Side-chain replacements in an antibody Fv against a DUF6950 protein

The target is a DUF6950 domain-containing protein from Sphingomonadaceae: MELGEYLRVKRPAWDWQTHDCSRWLDRWLVLRGHASAMEATGIVYDSERSAIRTIVLGRGLLPLWQRGMEAIGLPVVDEPQVGDAAILNAPTDDGHNRTTGIWTGQRWASVHRHGLICAPGDPLMIWRV

The starting Fv, whose residues are marked VH or VL and numbered sequentially along each chain, is: VH: QVQLQESGPGLVKPSETLSLTCTVSGFDDDYYEDHWVRQAPGKGLEWLGVINNDGETYYNTPFTSRLTISVDTSKNQFSLKLSSVTAADTAVYYCARNDIFLIDHWGQGTLVTVSS VL: EIVLTQSPDFQSVTPKEKVTITCRASQSVWKSLHWYQQKPDQSPKLLIKHASELLSGIPSRFSGSGSGTDFTLTINSLEAEDAATYYCQQARSFPFTFGQGTKLEIK

The predicted pose of the binder on its target:
């Protein structure tokens, strides 16, 4: 699936069991023919509380995604190409300055509670997808 | 099919507020970013700022105290207000919209002259 | 703020010659660098996005190359209609910035 098709697909409402920024990125990886990074690390959560606990136990969103991306064999890169994945340094309401992103060629697309956005933050780590 | 049109006064007095509206037709994407760019006579292009469809803005540094960009999604319009203008603000003002894929759409531009 | 410096500022060119315009960024913009053409009394027109992707309807004599900090716009056989001012623009980060422009005239 091309990135344009994925970004135009109507997303379900934000739901800690079925749709959030991590699941949105993981779904993109699978649609691009990769294994699920979330399955590879055994990440499971179904509420905001359990998602926060998962991040804390994983020592942060970035280390969690590093382990997942390594487990499925996606390499770290210095410069993004269209469709590449990242963890971004972006402000959040809970004081954690991290979210997932997909490179569109100009902006980092991300998903927040109210839908698709372009995240303003810089990438902390980029993976070739 | 996508069309952008700037509207507003072509003459503004010094110290007053420059106000422009851009009307967009033929665009129906869930995400978009609306930009204002200006060009003083004989000079290059200067990016002023951006607003997305959620109302989040970023203004170029020289304009942070004077510039307000707003969006009215019900009218498919976005606007520019630049306060305390001087002759240095005389320029052609362009509105532009892009979607998440960076497909750019530009208005024709409108000259705003700041003069007593 | 990422500063873009174009070279040359101005060039008078004979038809059918090859023209090269450069754009240097003060820090890496990856491939998030776009080229615009602006003719007198017209809006800017996007020619090339992402450093090298030619937009539909743009003549194949236009090409772009580069990544990081050094970029080039090439017109492989200049035509009279190519007399215009050319701008590079980076979109890696806000604020978006333009180069100062390169004006091409026909001899």
């Amino acid at each position: 699936m091309e990135l344009g098709e994925y970004l135009r697909v109507k997303r379900p409402a934000w739901d800690w069991q079925t749709h959030d920024c991590s699941r949105w990125l993981d779904r993109w990886l699978v649609l691009r023919g990769h294994a699920s990074a979330m399955e590879a690390t055994g990440i499971v959560y179904d509420s905001e509380r359990s998602a926060i606990r998962t991040i804390v136990l994983g020592r942060g969103l970035l280390p969690l995604w590093q382990r997942g991306m390594e487990a499925i064999g996606l390499p770290v890169v210095d410069e993004p190409q269209v469709g590449d994945a990242a963890i971004l340094n972006a402000p959040t309401d809970d004081g954690h300055n991290r979210t997932t992103g997909i490179w569109t060629g100009q902006r980092w697309a991300s998903v927040h509670r109210h839908g698709l956005i372009c995240a303003p933050g810089d990438p902390l780590m980029i993976w070739r997808v | 099919q996508v069309q952008l049109q700037e509207s507003g006064p072509g003459l503004v007095k010094p110290s007053e507020t420059l106000s422009l509206t851009c009307t967009v037709s033929g665009f129906d994407d869930d995400y978009y970013e609306d930009h204002w760019v200006r060009q003083a006579p004989g000079k290059g292009l200067e990016w002023l700022g951006v607003i997305n469809n959620d109302g989040e803005t970023y203004y170029n540094t020289p304009f942070t105290s004077r510039l307000t960009i707003s969006v009215d999604t019900s009218k498919n319009q976005f606007s520019l207000k630049l306060s305390s203008v001087t002759a240095a603000d005389t320029a052609v003002y362009y509105c532009a919209r892009n979607d998440i894929f960076l497909i750019d759409h530009w208005g024709q531009g409108t000259l705003v002259t700041v003069s007593s | 703020e990422i500063v873009l410096t174009q070279s040359p500022d101005f060039q008078s060119v004979t038809p059918k010659e090859k023209v090269t315009i450069t754009c240097r960024a003060s820090q890496s913009v990856w491939k998030s660098l776009h080229w615009y053409q602006q003719k007198p009394d017209q809006s800017p027109k996007l020619l090339i996005k992402h450093a090298s992707e030619l937009l539909s309807g743009i003549p194949s004599r236009f090409s772009g190359s580069g990544s990081g900090t050094d970029f080039t716009l090439t017109i492989n056989s200049l035509e009279a209609e190519d007399a215009a001012t050319y701008y590079c623009q980076q979109a890696r980060s806000f604020p978006f910035t333009f180069g100062q422009g390169t004006k091409l005239e026909i001899k």

All structures and binding changes here are computed predictions, not measurements.

Trial 1 is VL W30H, in CDR-L1, where the tryptophan lies against target E79, P80, W103, W108 and P123. In predicted binding, the advantage goes to the parent sequence, meaning the best design so far. The variant cannot be placed reliably on the target. Histidine is probably too small and polar to cover this patch of prolines and aromatic rings.

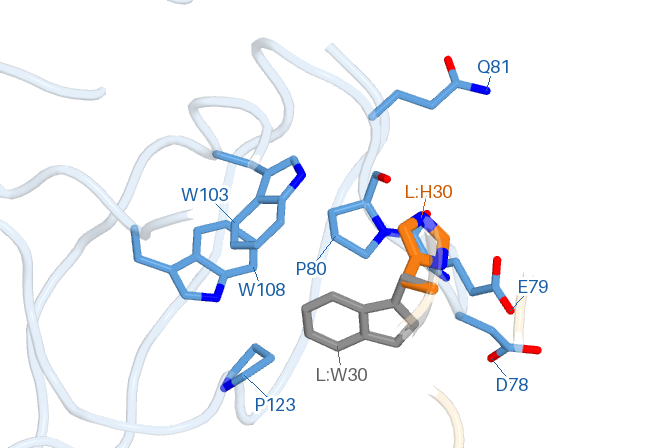
VL W30H laid onto the parent pose near target E79, P80, W103, W108 and P123, with the old side chain gray, the new one orange and the target blue. The close-ups each come from a single predicted structure, whose polar contacts are dashed; the text follows the consensus of the predictions, so the two can differ.

Trial 2 pairs VL S28T with VL W30I. The serine only grazes target E79, beside the tryptophan's patch. Introduce both and what you get is a decline in predicted binding, with no dependable pose. Isoleucine may lack the broad, flat face this patch needs, though the two replacements cannot be separated.

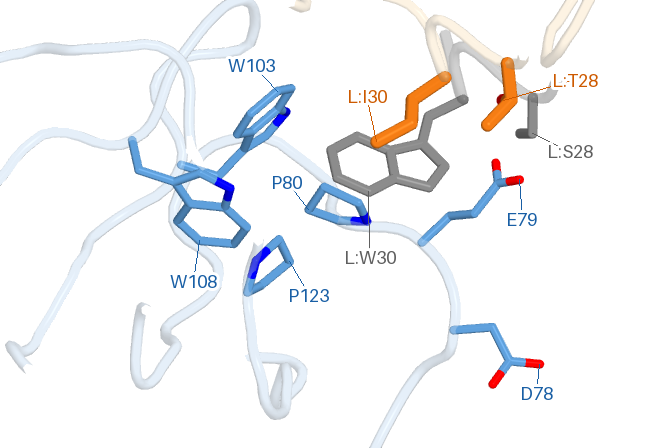
VL S28T and VL W30I near target E79, P80, W103, W108 and P123.

Trial 3, VH E33Y, replaces a CDR-H1 glutamate that forms a salt bridge with target R107. It seems to diminish predicted affinity. The variant's contacts are uncertain, but a neutral ring cannot balance the arginine's charge, which is the likely cost.

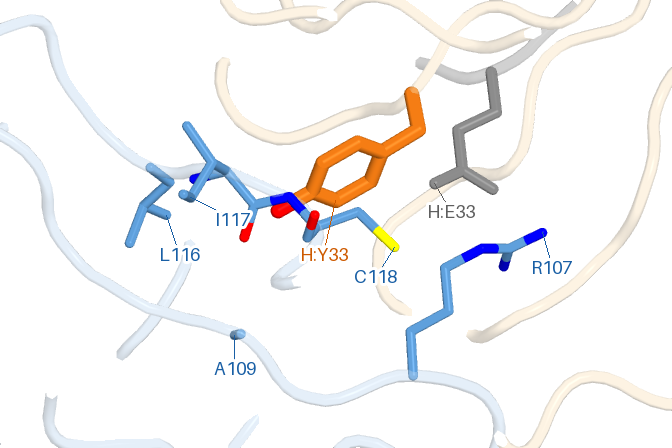
VH E33Y with target R107, A109, L116, I117 and C118.

Trial 4 is VL S32L, at a CDR-L1 serine in light contact with target W103, G105 and Q106. Predicted affinity goes down, and no clear binding mode emerges. Leucine may be too bulky here, or the hydroxyl may matter.

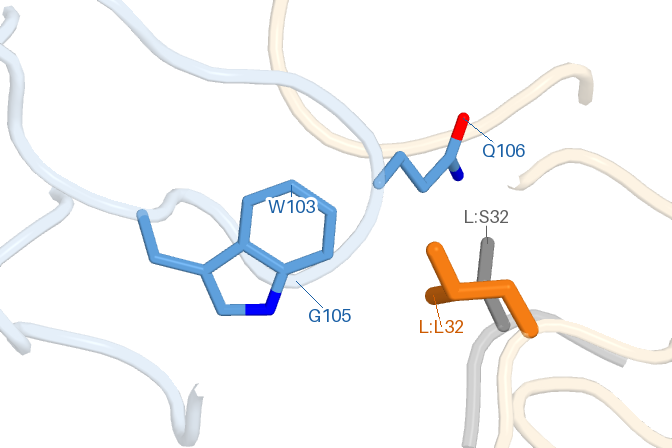
VL S32L beside target W103, G105 and Q106.

Trial 5 combines VH L102V in CDR-H3 with VL R92G in CDR-L3. The leucine rests on target Q106, which the arginine just reaches. The pair is predicted to destabilize the complex. With two replacements and no trustworthy structure, the cause stays open.

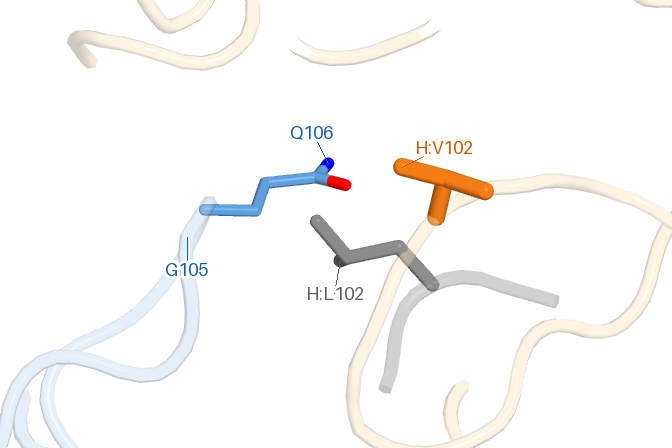
VH L102V laid onto the parent pose near target G105 and Q106.

Trial 6, VL S32G, removes the serine side chain next to target W103, G105 and Q106. By the prediction, this likely disfavors complex formation, and the pose is again unresolved. Since a larger and a smaller residue both lose, serine's compact hydroxyl group may be what counts.

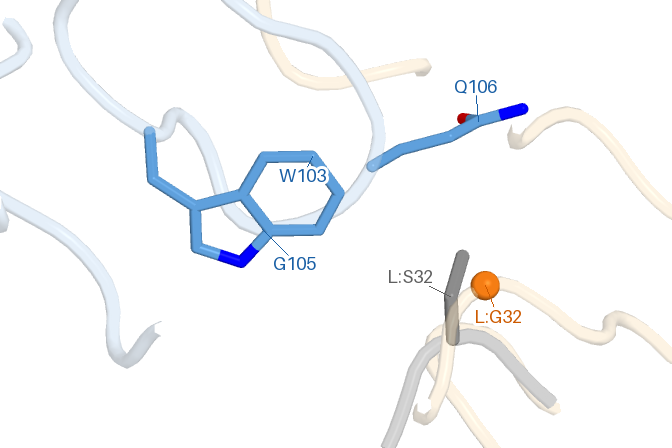
VL S32G beside target W103, G105 and Q106.

Trial 7 is VL F96L, at a CDR-L3 phenylalanine that brushes target Q106 and R107. Against the parent sequence, the predicted advantage goes to the variant, which is carried forward. The leucine itself only skims R107, but VL A91 gains a backbone hydrogen bond to target R107, VL R92 a salt bridge with target D122, and VL F94 contact with target P120. A smaller side chain plausibly lets the loop settle closer.

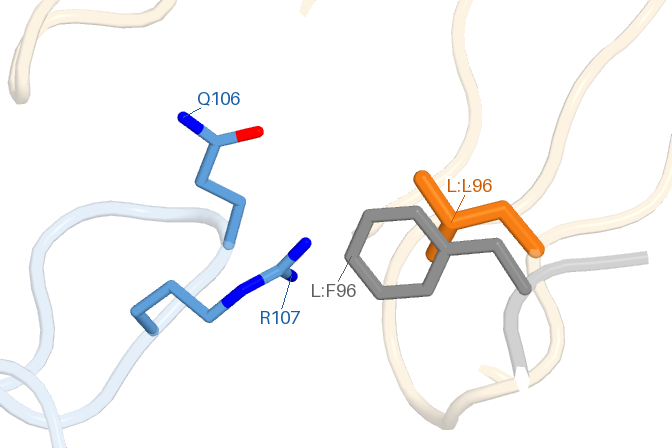
VL F96L with target Q106 and R107.

Trial 8 is VH E56N, in CDR-H2, where the glutamate has marginal contact with target C118. Make this replacement and you get essentially no shift in predicted binding, so the parent sequence stays. The asparagine has no lasting target contact, suggesting a peripheral position.

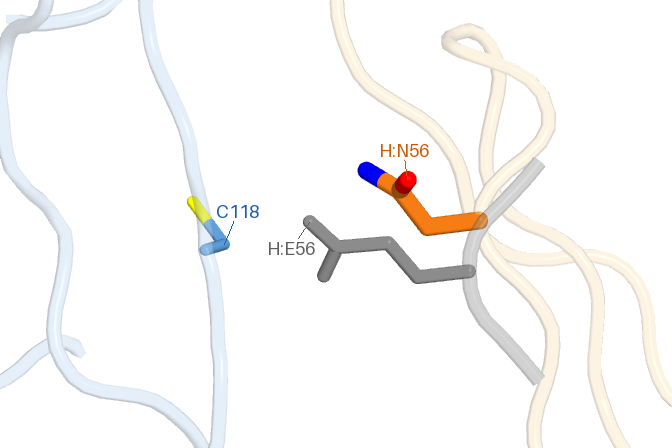
VH E56N near target C118.

Trial 9, VL F94Y, adds a hydroxyl to the CDR-L3 ring lying on target R107 and P120. It appears to weaken modelled affinity, and the Fv's placement becomes uncertain. The site may offer the hydroxyl neither room nor a partner.

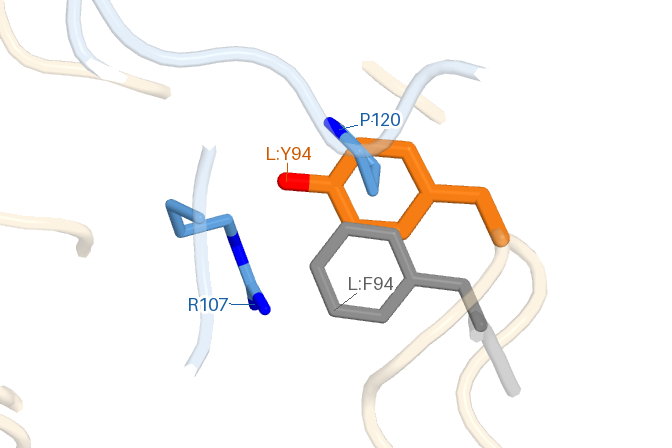
VL F94Y with target R107 and P120.

Trial 10 makes VH D30E in CDR-H1 and VH D54I in CDR-H2. The first aspartate grazes target R8, the second target L116 and I117. Predicted affinity goes up, and both replacements join the parent sequence.

VH E30 forms a salt bridge with target R11, and VH I54 nestles against target H112, H114 and I117. VH Y31 and VH Y58 pick up contact with target I117 and P120 respectively, and VH N53 hydrogen-bonds to the target L116 backbone. The salt bridge from VH D99 to target R8 and the VL A91 hydrogen bond are lost. A longer reach for the acid and a nonpolar partner for I117 could both help, but neither is tested alone.

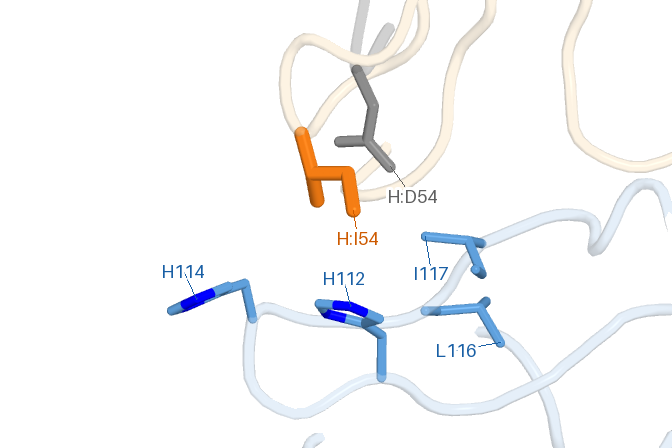
VH D54I among target H112, H114, L116 and I117.

Trial 11 is VH Y31I, at a CDR-H1 tyrosine covering target L116, I117 and C118. It leaves the complex about as stable in the prediction and is not kept. Isoleucine still contacts L116 and I117, so nonpolar bulk may matter more here than the ring.

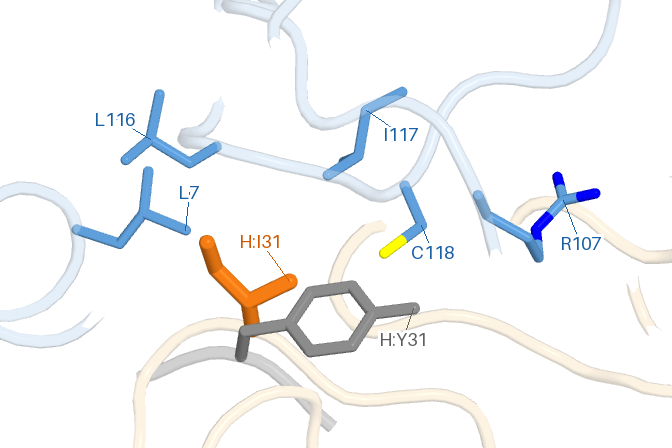
VH Y31I with target L7, R107, L116, I117 and C118.

Trial 12 combines VH D29E, at a CDR-H1 aspartate paired with target R8, and VH I54N, at the isoleucine on target H112, H114 and I117. Together they are expected to disfavor complex formation. The salt bridge survives, but the asparagine only brushes L116 and I117, VH Y31 loses its hold on both, and the VH N53 hydrogen bond goes. Despite new contacts from VH I100 and VL H50, the loss of nonpolar packing probably dominates.

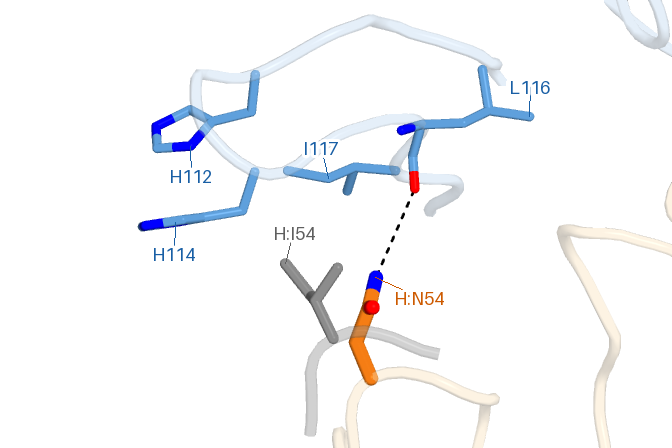
VH I54N among target H112, H114, L116 and I117.

Trial 13 makes VH Y58E in CDR-H2 and VH N98S in CDR-H3. The tyrosine leans on target P120, and the asparagine hydrogen-bonds to target Q106. The parent sequence has the advantage in computed binding. Neither new residue keeps a steady target contact, although VL A91 regains its bond to target R107. Either loss could be responsible.

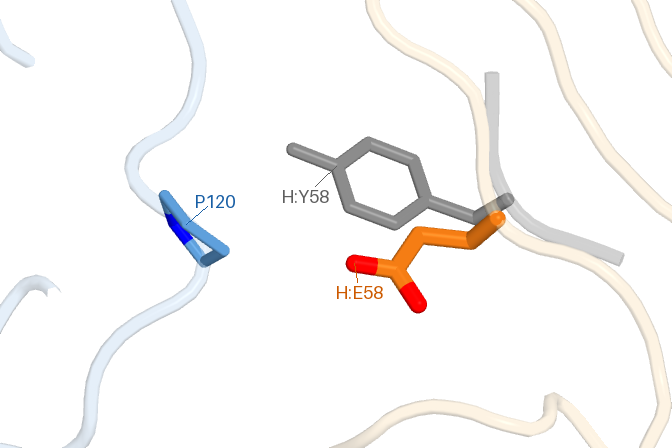
VH Y58E near target P120.

Trial 14, VH N98K, changes only the asparagine bonded to target Q106. Introduce it and what you get is a steep decline in predicted binding. Lysine hardly contacts Q106, and the hydrogen bonds that VL S32 and VL H34 make to that residue in the parent sequence also vanish. A long, charged side chain probably disrupts a closely fitted polar network.

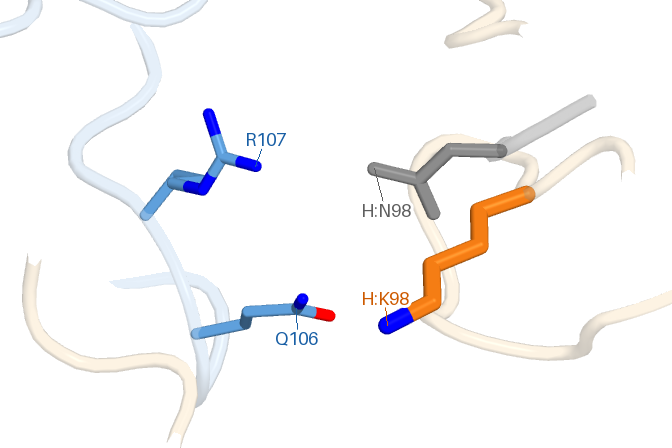
VH N98K with target Q106 and R107.

Trial 15 takes VH Y58E alone, removing the ring from target P120. It seems to diminish predicted affinity. The glutamate finds no stable partner, and VL H34 loses its bond to target Q106. This replacement is therefore costly even without VH N98S, presumably because a proline suits an aromatic face better than a charge.

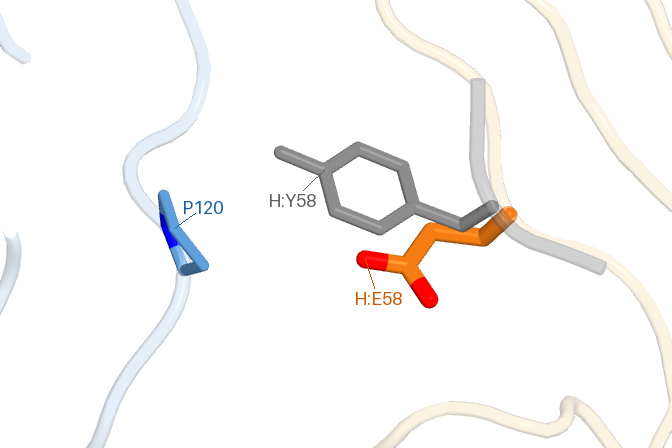
VH Y58E beside target P120.

Trial 16 pairs VL W30Y with VL S32H. The tryptophan covers the patch around target W103 and W108, while the serine now sits against W103 and Q106 and bonds to the Q106 backbone. Predicted affinity goes down sharply. Neither new residue holds the target, and the Fv shifts, gaining VH backbone bonds to target R107 but losing contacts at target G105, Q106 and P120. A smaller ring at VL 30 and crowding at VL 32 may both contribute.

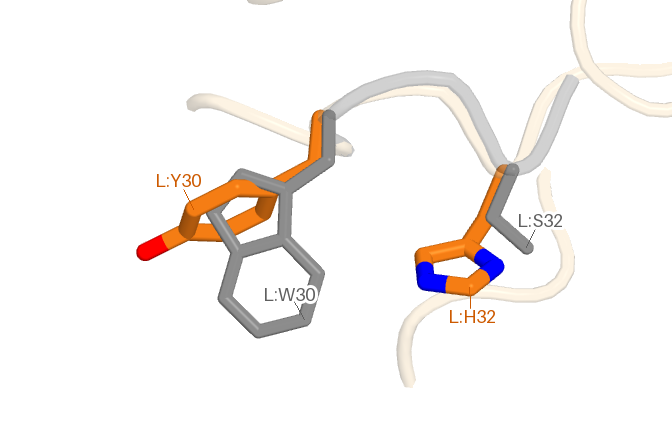
VL W30Y and VL S32H, with the parent Fv laid onto the variant's pose and no target residues drawn.

Trial 17 is VH L102G, at the CDR-H3 leucine that by now only grazes target Q106. It is predicted to stabilize the complex and is kept. Glycine makes little contact itself, but VH I100 gains a backbone hydrogen bond to target T104 and contact with C118, and VL H50 settles on target Q106. The salt bridge from VH D29 to target R8 is lost. Less bulk or a freer backbone may help the loop seat. The valine of trial 5 offers no such freedom, and it came with a second replacement.

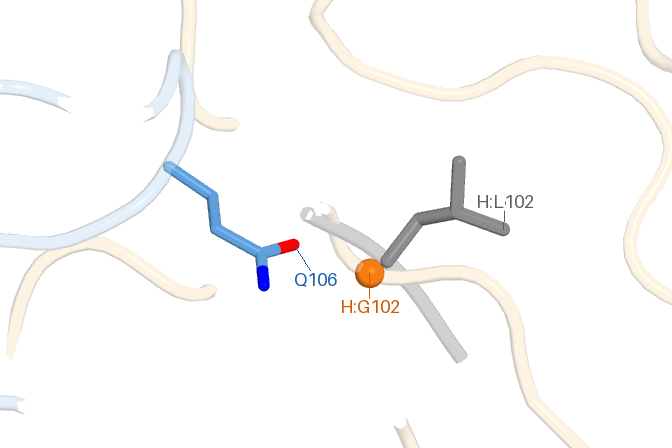
VH L102G next to target Q106.

The best design carries VL F96L, VH D30E, VH D54I and VH L102G, has a confidently modelled interface, and is predicted to bind far better than the start: VH: QVQLQESGPGLVKPSETLSLTCTVSGFDDEYYEDHWVRQAPGKGLEWLGVINNIGETYYNTPFTSRLTISVDTSKNQFSLKLSSVTAADTAVYYCARNDIFGIDHWGQGTLVTVSS VL: EIVLTQSPDFQSVTPKEKVTITCRASQSVWKSLHWYQQKPDQSPKLLIKHASELLSGIPSRFSGSGSGTDFTLTINSLEAEDAATYYCQQARSFPLTFGQGTKLEIK

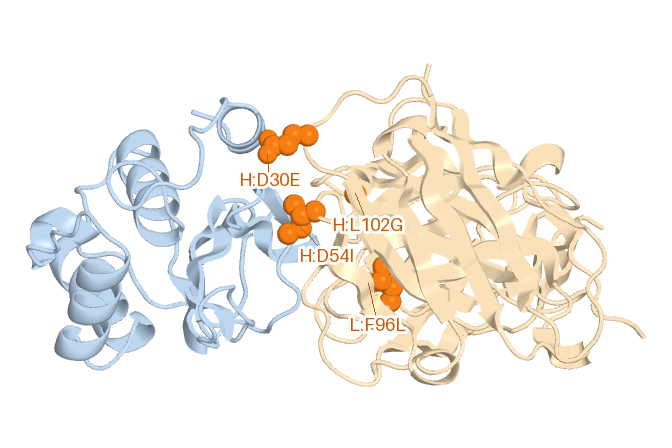
The whole final complex, with the target pale blue, the Fv pale orange and the side chains that differ from the start as orange spheres.

The predictions favor a binder that covers this target's nonpolar patches. That means tryptophan at VL 30 for target P80, W103, W108 and P123, and phenylalanine at VL 94 with tyrosine at VH 58 for target P120. Around target I117, they favor tyrosine or isoleucine at VH 31 and probably isoleucine at VH 54. VH I100 and VH F101 cover target L7, though neither is varied.

They also favor matched polar partners: glutamates at VH 33 and VH 30 for target R107 and R11, and arginine at VL 92 for target D122. Target Q106 is best served by compact hydrogen-bonding groups, as in VL S32, VL H34 and VH N98, with leucine at VL 96 and glycine at VH 102 apparently leaving room for neighboring contacts. The things to avoid are shrinking VL W30, replacing VL S32, adding a hydroxyl to VL F94, trading the VH E33 charge for a ring, and putting glutamate at VH 58 or, especially, lysine at VH 98.